# Binding a molybdopterin synthase sulfur carrier subunit

A surface that mixes hydrophobic side chains, exposed backbone and charged groups poses a problem of matching. A binder must cover the nonpolar parts without crowding them or leaving polar groups buried and unpaired. Such a surface was the site addressed here, on the molybdopterin synthase sulfur carrier subunit of a Hadesarchaea archaeon, with a helical minibinder of 89 residues. All structures and effects described below came from computation, and none was measured in the laboratory.

Target sequence: MNLFRSLSQNTVMPRVRVKPGLLLTEKIGEVEIEGNTVGEILGEFERRFSRELEELELLEKGKLPPSFILLLNGRNVKLLEGERTRVKEGDLLMILPPAAGG

Starting binder: DLAELRALAARPDDESFERGKRLAFEIGDRRVAEWRAQGGSPENERLYRKSAWVKYLRILVSEMSKQDKDPDYGSRLLIRIADAMEAAQ

Predicted complex (target, then binder):
């Protein structure tokens, strides 16, 4: 019983490669962010780069709007479980501005 | 020109996408040259070029995505133009 909790507590949270795309790369490079879900990774990204994102006028009420495209290992997270989608060590999350007018 | 880009986007195959990608970069580079000739600042050229490239690459992807009902198709094209942008730097 305690052995399983100890092993679980010793496990480092997944480190996800977060790769901003297109014009975002002018202000924000690829980073690693730890978290268990897409939502946790996205929240930390928004918090860490809030200044850069505000300078690009990309935030609505402190968050990236739902029109932003999030690709987890090439799959749109809307086709998965959205922000509740669980991530694994070494996963790639691409964050892309929406298509024109978006 | 933009009409040619849209004509390529009407065919959602790899050859048309690759040709459209090359054309988008060419149009963007032409816009940079025009902007510079009109007094655009050399120190802002890199950002201006990326903006111009993104504009025309996004038009290509947007129009081409309309030609396929696969919900992942547009996402795959977005990855490809993002990769092309990094390779062009």
């Amino acid at each position: 019983m305690n052995l399983f909790r100890s092993l679980s507590q010793n496990t480092v949270m997944p480190r996800v490669r977060v790769k901003p795309g297109l014009l975002l790369t002018e202000k924000i490079g690829e980073v690693e962010i730890e978290g268990n879900t897409v939502g946790e990774i996205l929240g930390e990204f928004e918090r860490r780069f809030s200044r850069e994102l505000e300078e690009l006028e990309l935030l609505e009420k402190g968050k990236l709007p739902p029109s932003f495209i999030l690709l987890l290992n090439g799959r749109n997270v809307k086709l998965l479980e959205g922000e509740r989608t669980r991530v694994k060590e070494g996963d790639l999350l691409m964050i892309l501005p929406p298509a024109a007018g978006g | 020109d933009l009409a040619e880009l849209r004509a390529l986007a009407a065919r959602p195959d790899d050859e048309s996408f690759e040709r459209g990608k090359r054309l988008a970069f060419e149009i963007g580079d032409r816009r940079v040259a025009e902007w510079r000739a009109q007094g655009g600042s050399p120190e802002n050229e890199r950002l201006y070029r990326k903006s111009a490239w993104v504009k025309y690459l996004r038009i290509l992807v947007s129009e081409m995505s309309k030609q396929d009902k696969d919900p992942d198709y547009g996402s795959r094209l977005l990855i490809r133009i993002a990769d092309a942008m990094e390779a062009a730097q």

The binder used mainly its third and fourth helices. These lay against nonpolar target residues, including Leu22, Ile69, Leu71 and Met94, and reached the target's charged Lys19, Glu26 and Arg75. Each variant carried a single replacement and was compared with the best design so far.

## The contacts at target Glu26, Leu71 and Leu22

The first variant had glutamate in place of Lys50, a third-helix residue of the binder that packed against target Glu26 and formed a salt bridge with it. Predicted affinity decreased sharply. No reliable binding arrangement was found, plausibly because an attractive pair of charges had become a repulsive one.

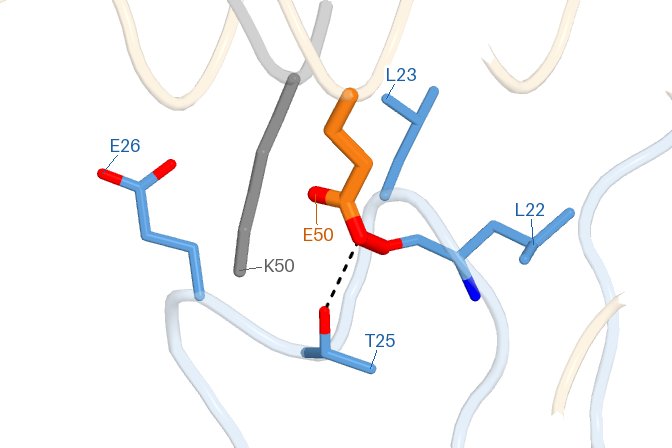
Glutamate in place of binder Lys50 near target Leu22, Leu23, Thr25 and Glu26, with the old side chain gray, the new one orange and target residues blue. In every panel, a dashed line is a polar contact in that particular model; some don't hold up in repeat predictions, and the text doesn't count them.

Proline in place of the same Lys50, the partner of target Glu26, also made predicted binding much weaker. The complex could not be modelled with confidence. Proline has no charge to offer, and its lack of a backbone amide hydrogen may also have disturbed the helix.

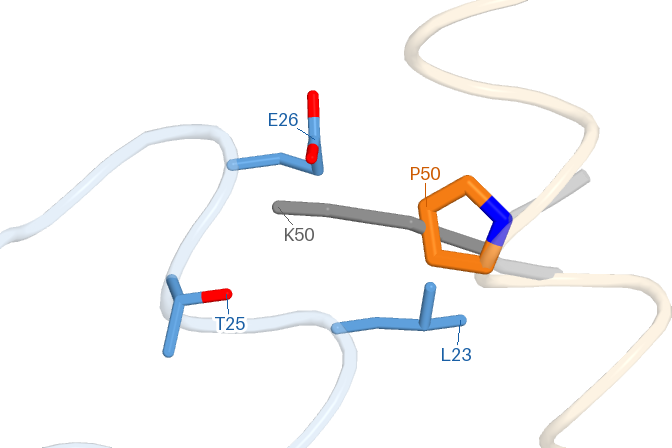
Proline in place of binder Lys50, laid onto the earlier design's pose beside target Leu23, Thr25 and Glu26.

On the binder's fourth helix, Ile79 rested against target Leu71, Gly74 and Met94. With arginine in its place, the predicted effect was strongly negative. No dependable pose emerged, probably because this largely nonpolar patch could not compensate a charged group for the loss of surrounding water.

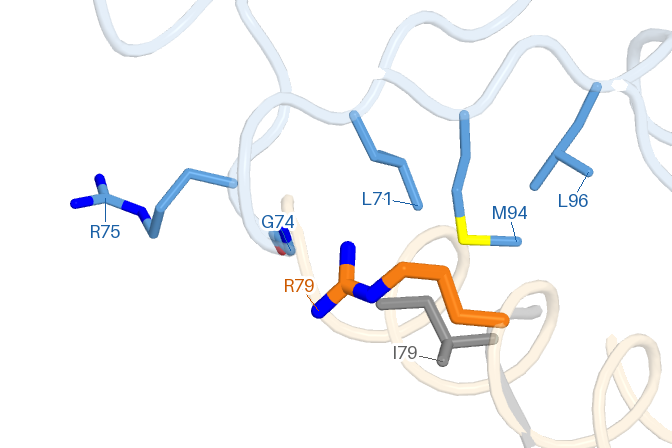
Arginine in place of binder Ile79, superimposed on the earlier pose with target Leu71, Gly74, Arg75, Met94 and Leu96.

Another variant had tryptophan in place of the binder's Ile81, which lay against target Leu22. Predicted affinity decreased, and the binder's placement became uncertain. Both side chains are hydrophobic, so the size and shape of the indole ring were the likelier difficulty.

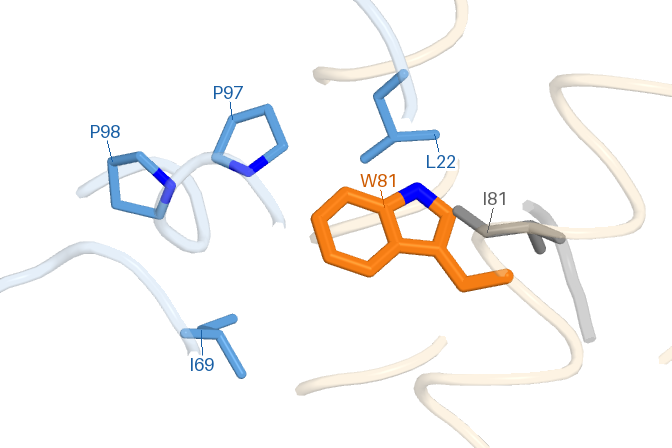
Tryptophan in place of binder Ile81, with target Leu22, Ile69, Pro97 and Pro98.

Asparagine was then put in place of the binder's Lys50, opposite target Glu26. Predicted binding was weaker, though the decrease was smaller than with glutamate or proline. Again there was no trustworthy pose. A short, neutral amide can donate hydrogen bonds, but it apparently could not stand in for the reach and charge of lysine.

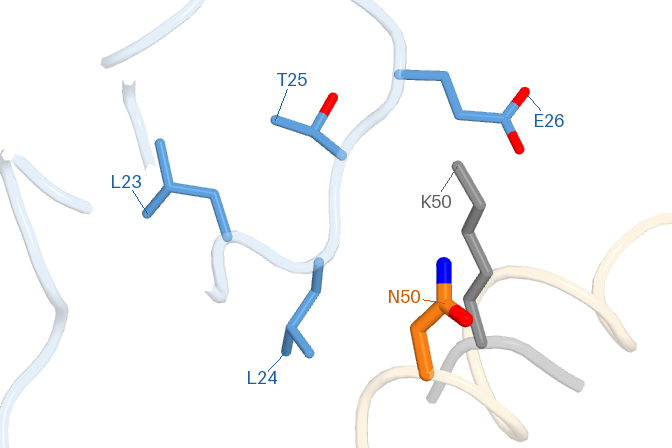
Asparagine in place of binder Lys50, with target Leu23, Leu24, Thr25 and Glu26.

## Around target Leu22 and the neighboring helix

The binder's Met85, on the fourth helix, packed against target Leu22. With phenylalanine in its place, predicted affinity increased. The ring lay against the same leucine, while the binder's Ile81 lost its contact there. A broad, rigid ring may have covered Leu22 better than a flexible methionine chain did. Phe85 was carried forward.

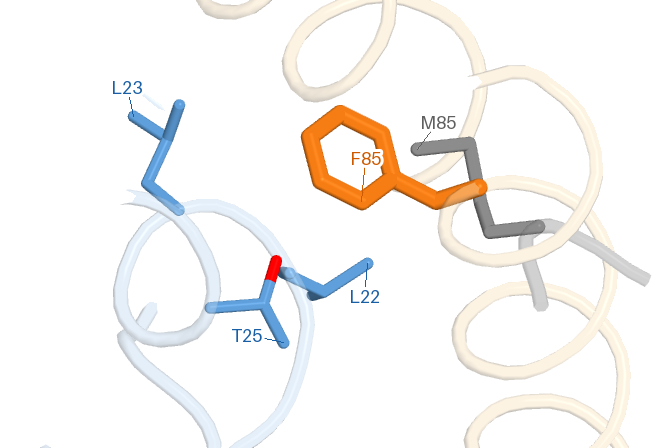
Phenylalanine in place of binder Met85, with target Leu22, Leu23 and Thr25.

One helical turn away, asparagine was put in place of the binder's Ala82, which only grazed target Leu22, Met94 and Leu96. The predicted effect was positive. Asn82 packed against Leu22 and hydrogen-bonded to its backbone, although a hydrogen bond from the binder's Gln89 to target Thr25 disappeared. Backbone groups in a loop often lack partners within their own protein, and the small amide seemed well placed to supply one. Asn82 joined Phe85 in the best design so far.

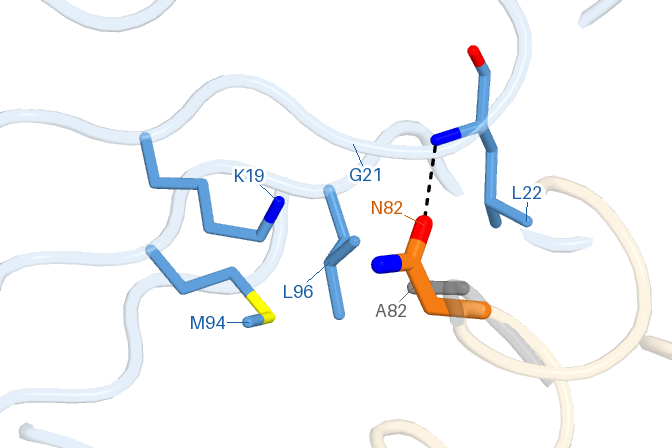
Asparagine in place of binder Ala82, with target Lys19, Gly21, Leu22, Met94 and Leu96.

In this new background, tyrosine was tried in place of the binder's Lys50, the salt-bridge partner of target Glu26. Predicted affinity fell steeply, and no convincing complex was obtained. Glutamate, proline, asparagine and tyrosine differ widely in shape, but all lack a positive charge, which was the simplest explanation for their shared behavior.

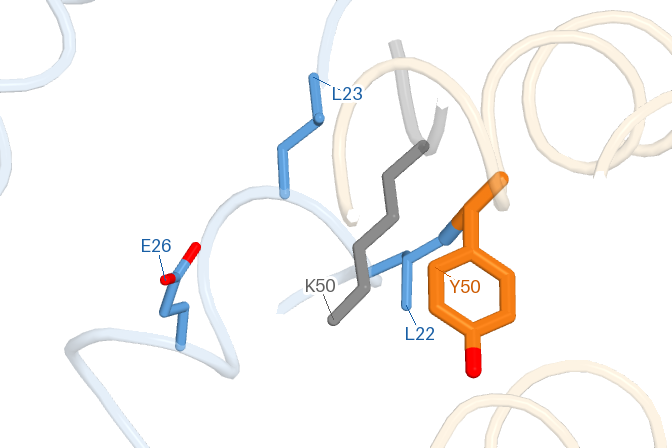
Tyrosine in place of binder Lys50, with target Leu22, Leu23 and Glu26.

Farther along the third helix, the binder's Arg58 hydrogen-bonded to the backbone of target Pro97 and lay against Pro98 and Ala99. Phenylalanine in its place made predicted binding stronger. The ring gave up the hydrogen bond but kept the packing on Pro98 and Ala99, and it also reached target Leu22 and Ile69. Elsewhere, the binder's Ser75 drew away from target Leu71, and its Leu78 from target Leu96. Bridging these nonpolar residues was probably worth more than the contacts lost, and Phe58 was retained alongside Asn82 and Phe85.

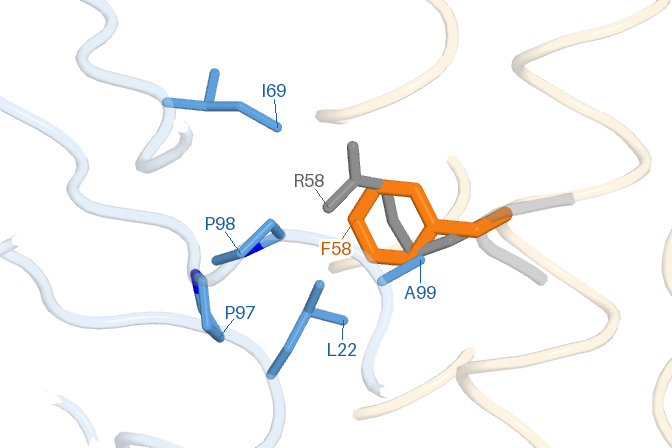
Phenylalanine in place of binder Arg58, with target Leu22, Ile69, Pro97, Pro98 and Ala99.

## The fourth helix opposite target Lys19 and Leu22

The next variant had alanine in place of the binder's Phe85, the ring resting on target Leu22. The predicted effect was large and negative. Ala85 made no lasting contact with the target. The binder's Lys50 gained packing on target Leu22 and Leu23 and a hydrogen bond to Thr25, but these apparently could not make up for the missing hydrophobic cover.

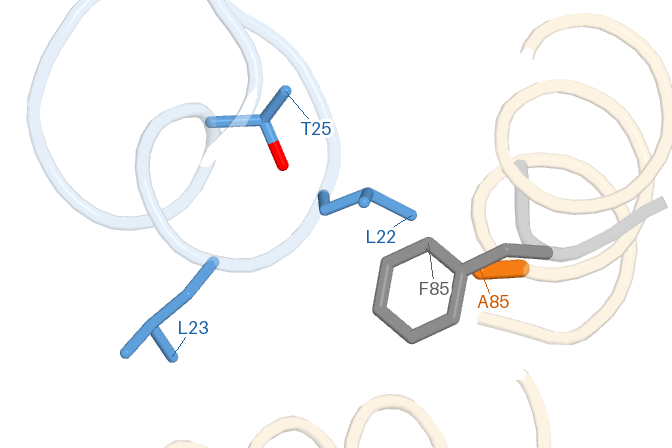
Alanine in place of binder Phe85, with target Leu22, Leu23 and Thr25.

Phenylalanine in place of the binder's Asn82, which packed on target Leu22 and bonded to its backbone, greatly decreased predicted affinity. The ring lay instead against target Lys19, Gly21 and Met94. The binder's Ile79 gained contact with Met94, while its Glu86 lost the salt bridge to Lys19. The new packing seemed a poor exchange for the direct hold on Leu22.

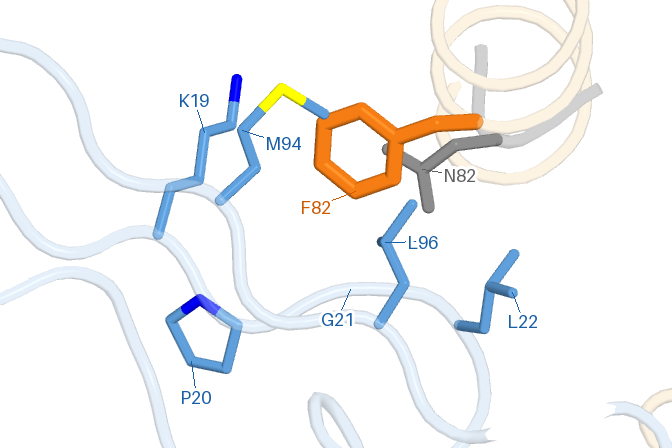
Phenylalanine in place of binder Asn82, with target Lys19, Pro20, Gly21, Leu22, Met94 and Leu96.

The binder's Glu86, which formed that salt bridge with target Lys19, was itself varied. Aspartate in its place left predicted affinity essentially unchanged. The shorter side chain only brushed target Lys19 and Thr25, suggesting that the direct bridge contributed little, or that a nearby negative charge sufficed. The best design so far kept Glu86.

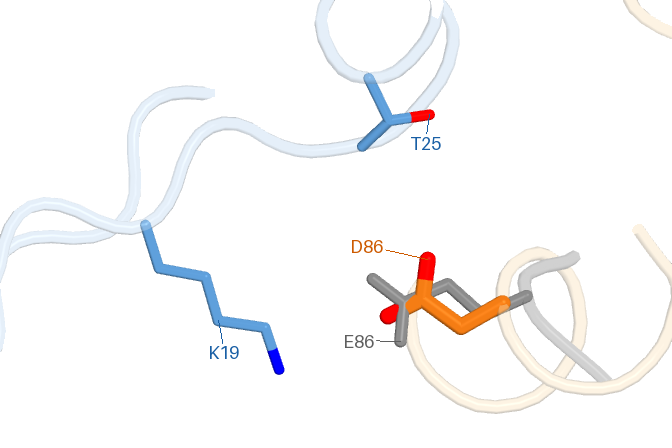
Aspartate in place of binder Glu86, with target Lys19 and Thr25.

With tyrosine in place of Asn82, the binder's partner for the target Leu22 backbone, predicted binding was much weaker. Tyr82 packed against target Lys19, Gly21, Met94 and Leu96, and the binder's Ile79 gained contact with target Gly74. The bridge from binder Glu86 to target Lys19 was again lost. The hydroxyl did not restore the backbone hydrogen bond, presumably because it sat too far out on a rigid ring.

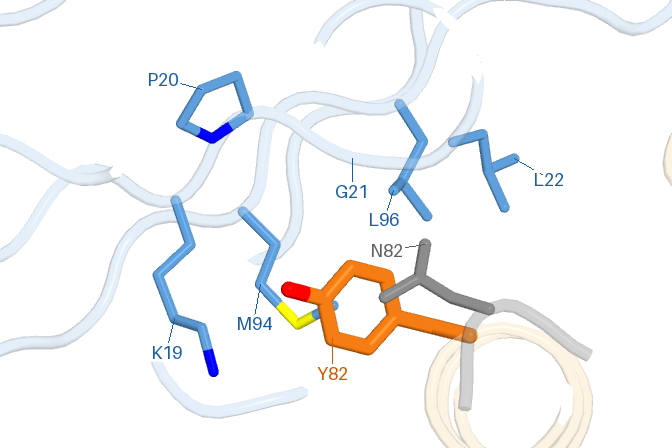
Tyrosine in place of binder Asn82, with target Lys19, Pro20, Gly21, Leu22, Met94 and Leu96.

Isoleucine was tried in place of the binder's Phe85, over target Leu22. Predicted affinity decreased, though less than with alanine. Ile85 scarcely reached the leucine. Meanwhile the binder's Lys50 gained hydrogen bonds to target Thr25 and the Leu22 backbone, and its Ser75 regained contact with target Leu71. Taken with methionine and alanine, this suggested that position 85 needed reach and breadth as well as hydrophobicity.

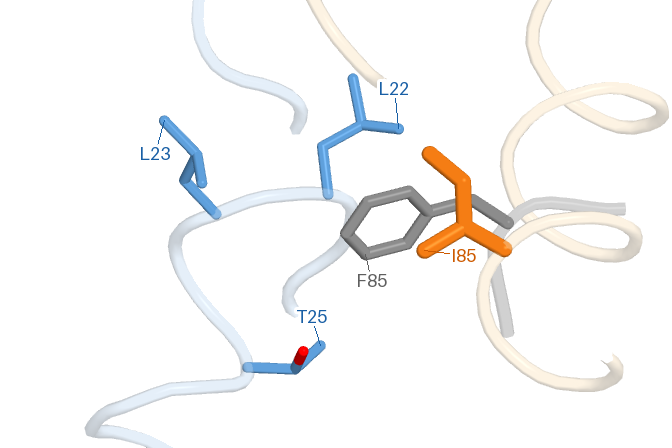
Isoleucine in place of binder Phe85, with target Leu22, Leu23 and Thr25.

## The edges of the interface and the target's strands

Near the start of the fourth helix, the binder's Ser75 lay in light contact with target Leu71, Gly74 and Asn76. With asparagine in its place, the predicted effect was negative. Asn75 packed on Leu71 and Asn76 and hydrogen-bonded to the latter, so the contacts alone did not explain the decrease.

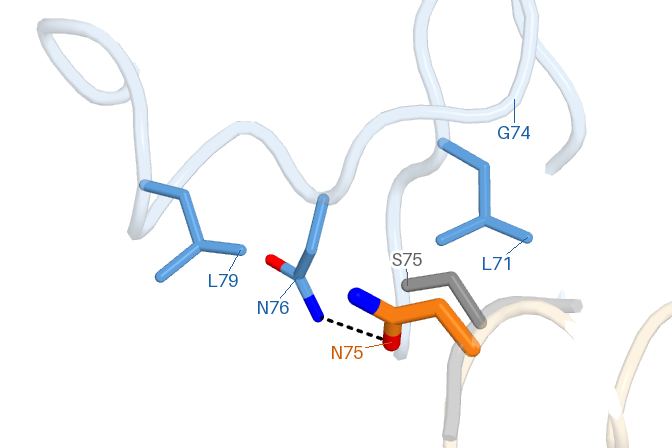
Asparagine in place of binder Ser75, with target Leu71, Gly74, Asn76 and Leu79.

Another variant had alanine in place of Ser65, a third-helix residue of the binder with no persistent target contact. The predicted effect was neutral. Alanine likewise stayed clear of the target, consistent with a position outside the interface, and Ser65 was kept.

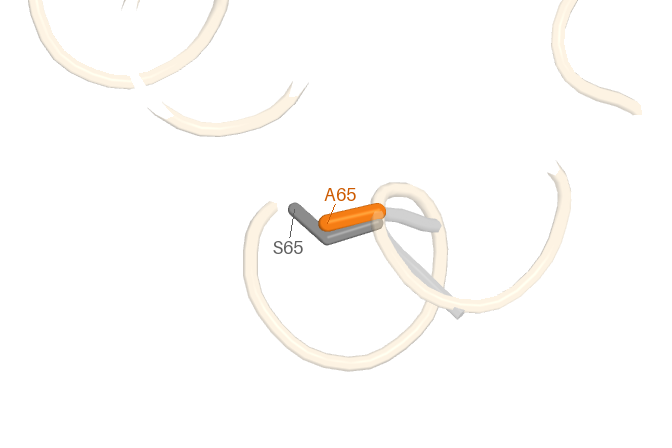
Alanine in place of binder Ser65, with no target residue close enough to be drawn.

Aspartate in place of the binder's Ser75, which skimmed target Leu71, Gly74 and Asn76, weakened predicted binding. It made the same packing contacts as asparagine and also hydrogen-bonded to Asn76. Since the neutral amide had fared similarly, negative charge was unlikely to be the whole cause.

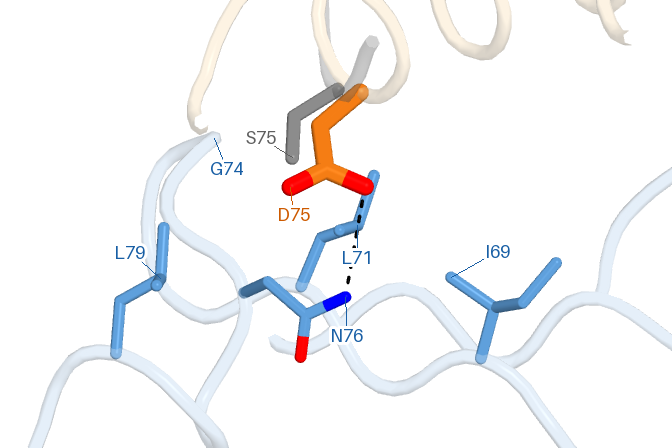
Aspartate in place of binder Ser75, with target Ile69, Leu71, Gly74, Asn76 and Leu79.

Tryptophan was put in place of the binder's Asn82, which held target Leu22 through packing and a backbone hydrogen bond. Predicted affinity decreased greatly. The indole lay against target Lys19, Gly21, Met94 and Leu96, and the binder's Ile79 gained contact with target Gly74. This time the Glu86 salt bridge was not lost. Every aromatic residue tried here had given up the hold on Leu22, making that loss, perhaps with crowding, the likelier common cause.

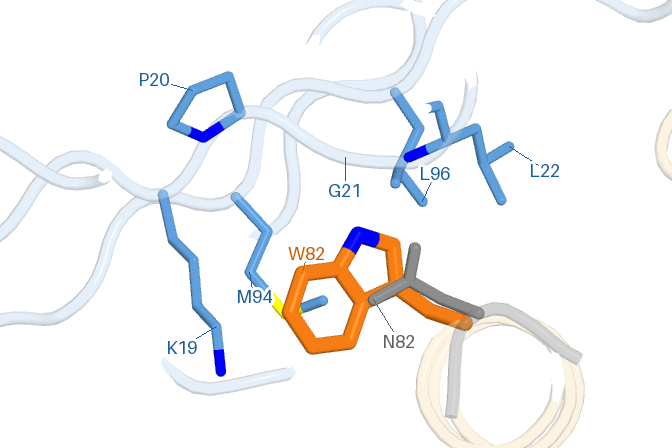
Tryptophan in place of binder Asn82, with target Lys19, Pro20, Gly21, Leu22, Met94 and Leu96.

With tyrosine in place of Ser75, the binder residue lightly touching target Leu71, Gly74 and Asn76, predicted binding was weaker. Tyr75 packed on target Ile69, Leu71 and Asn76 and hydrogen-bonded to Asn76, while the binder's Phe58 lost contact with Ile69. That loss could not account for the asparagine and aspartate results. All three were larger than serine and may have hindered the seating of the helix, but the contacts left the cause unresolved.

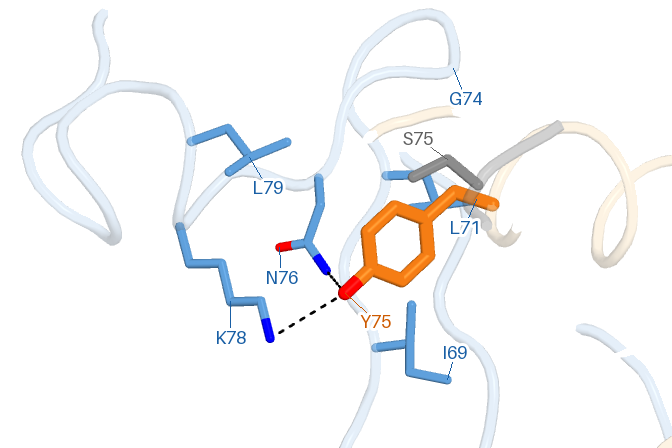
Tyrosine in place of binder Ser75, with target Ile69, Leu71, Gly74, Asn76, Lys78 and Leu79.

## What the target asks of a binder

The best design overall had phenylalanine in place of Arg58, asparagine in place of Ala82 and phenylalanine in place of Met85. Its predicted binding was much stronger than that of the starting design, and its interface was modelled with confidence.

Final binder: DLAELRALAARPDDESFERGKRLAFEIGDRRVAEWRAQGGSPENERLYRKSAWVKYLFILVSEMSKQDKDPDYGSRLLIRINDAFEAAQ

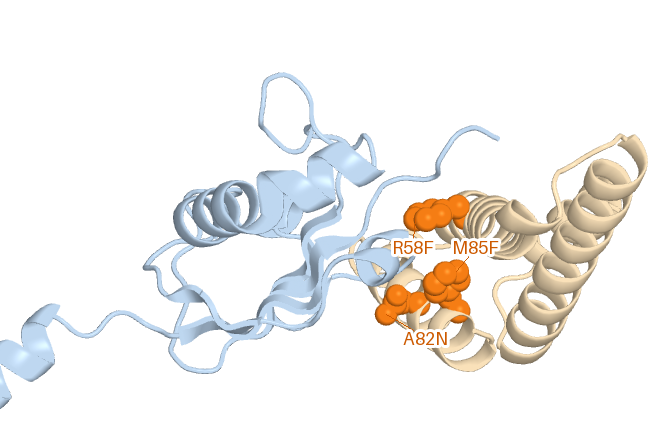
The final complex, with the target pale blue, the binder pale orange and the side chains that differ from the start as orange spheres.

The predictions favored a binder built around target Leu22. On the binder, this meant phenylalanine at 85 to cover the leucine, phenylalanine at 58 to link it with target Ile69, Pro98 and Ala99, and a compact amide at 82 to bond to its backbone. They also favored positively charged lysine at 50, facing target Glu26, and nonpolar isoleucine at 79, against target Leu71. The binder's Arg46, Leu47, Val54, Pro71, Asp72 and Leu78 completed the interface but were not varied. Position 86 tolerated either acidic residue, and position 65 either serine or alanine.

The changes to avoid, according to the predictions, were removing the positive charge at 50, placing arginine at 79 or tryptophan at 81, putting an aromatic ring at 82, shortening the side chain at 85, and enlarging the serine at 75. Added contacts were no guarantee of higher predicted affinity. The replacements that raised it all engaged Leu22, with nonpolar rings for its side chain and a polar partner for its backbone.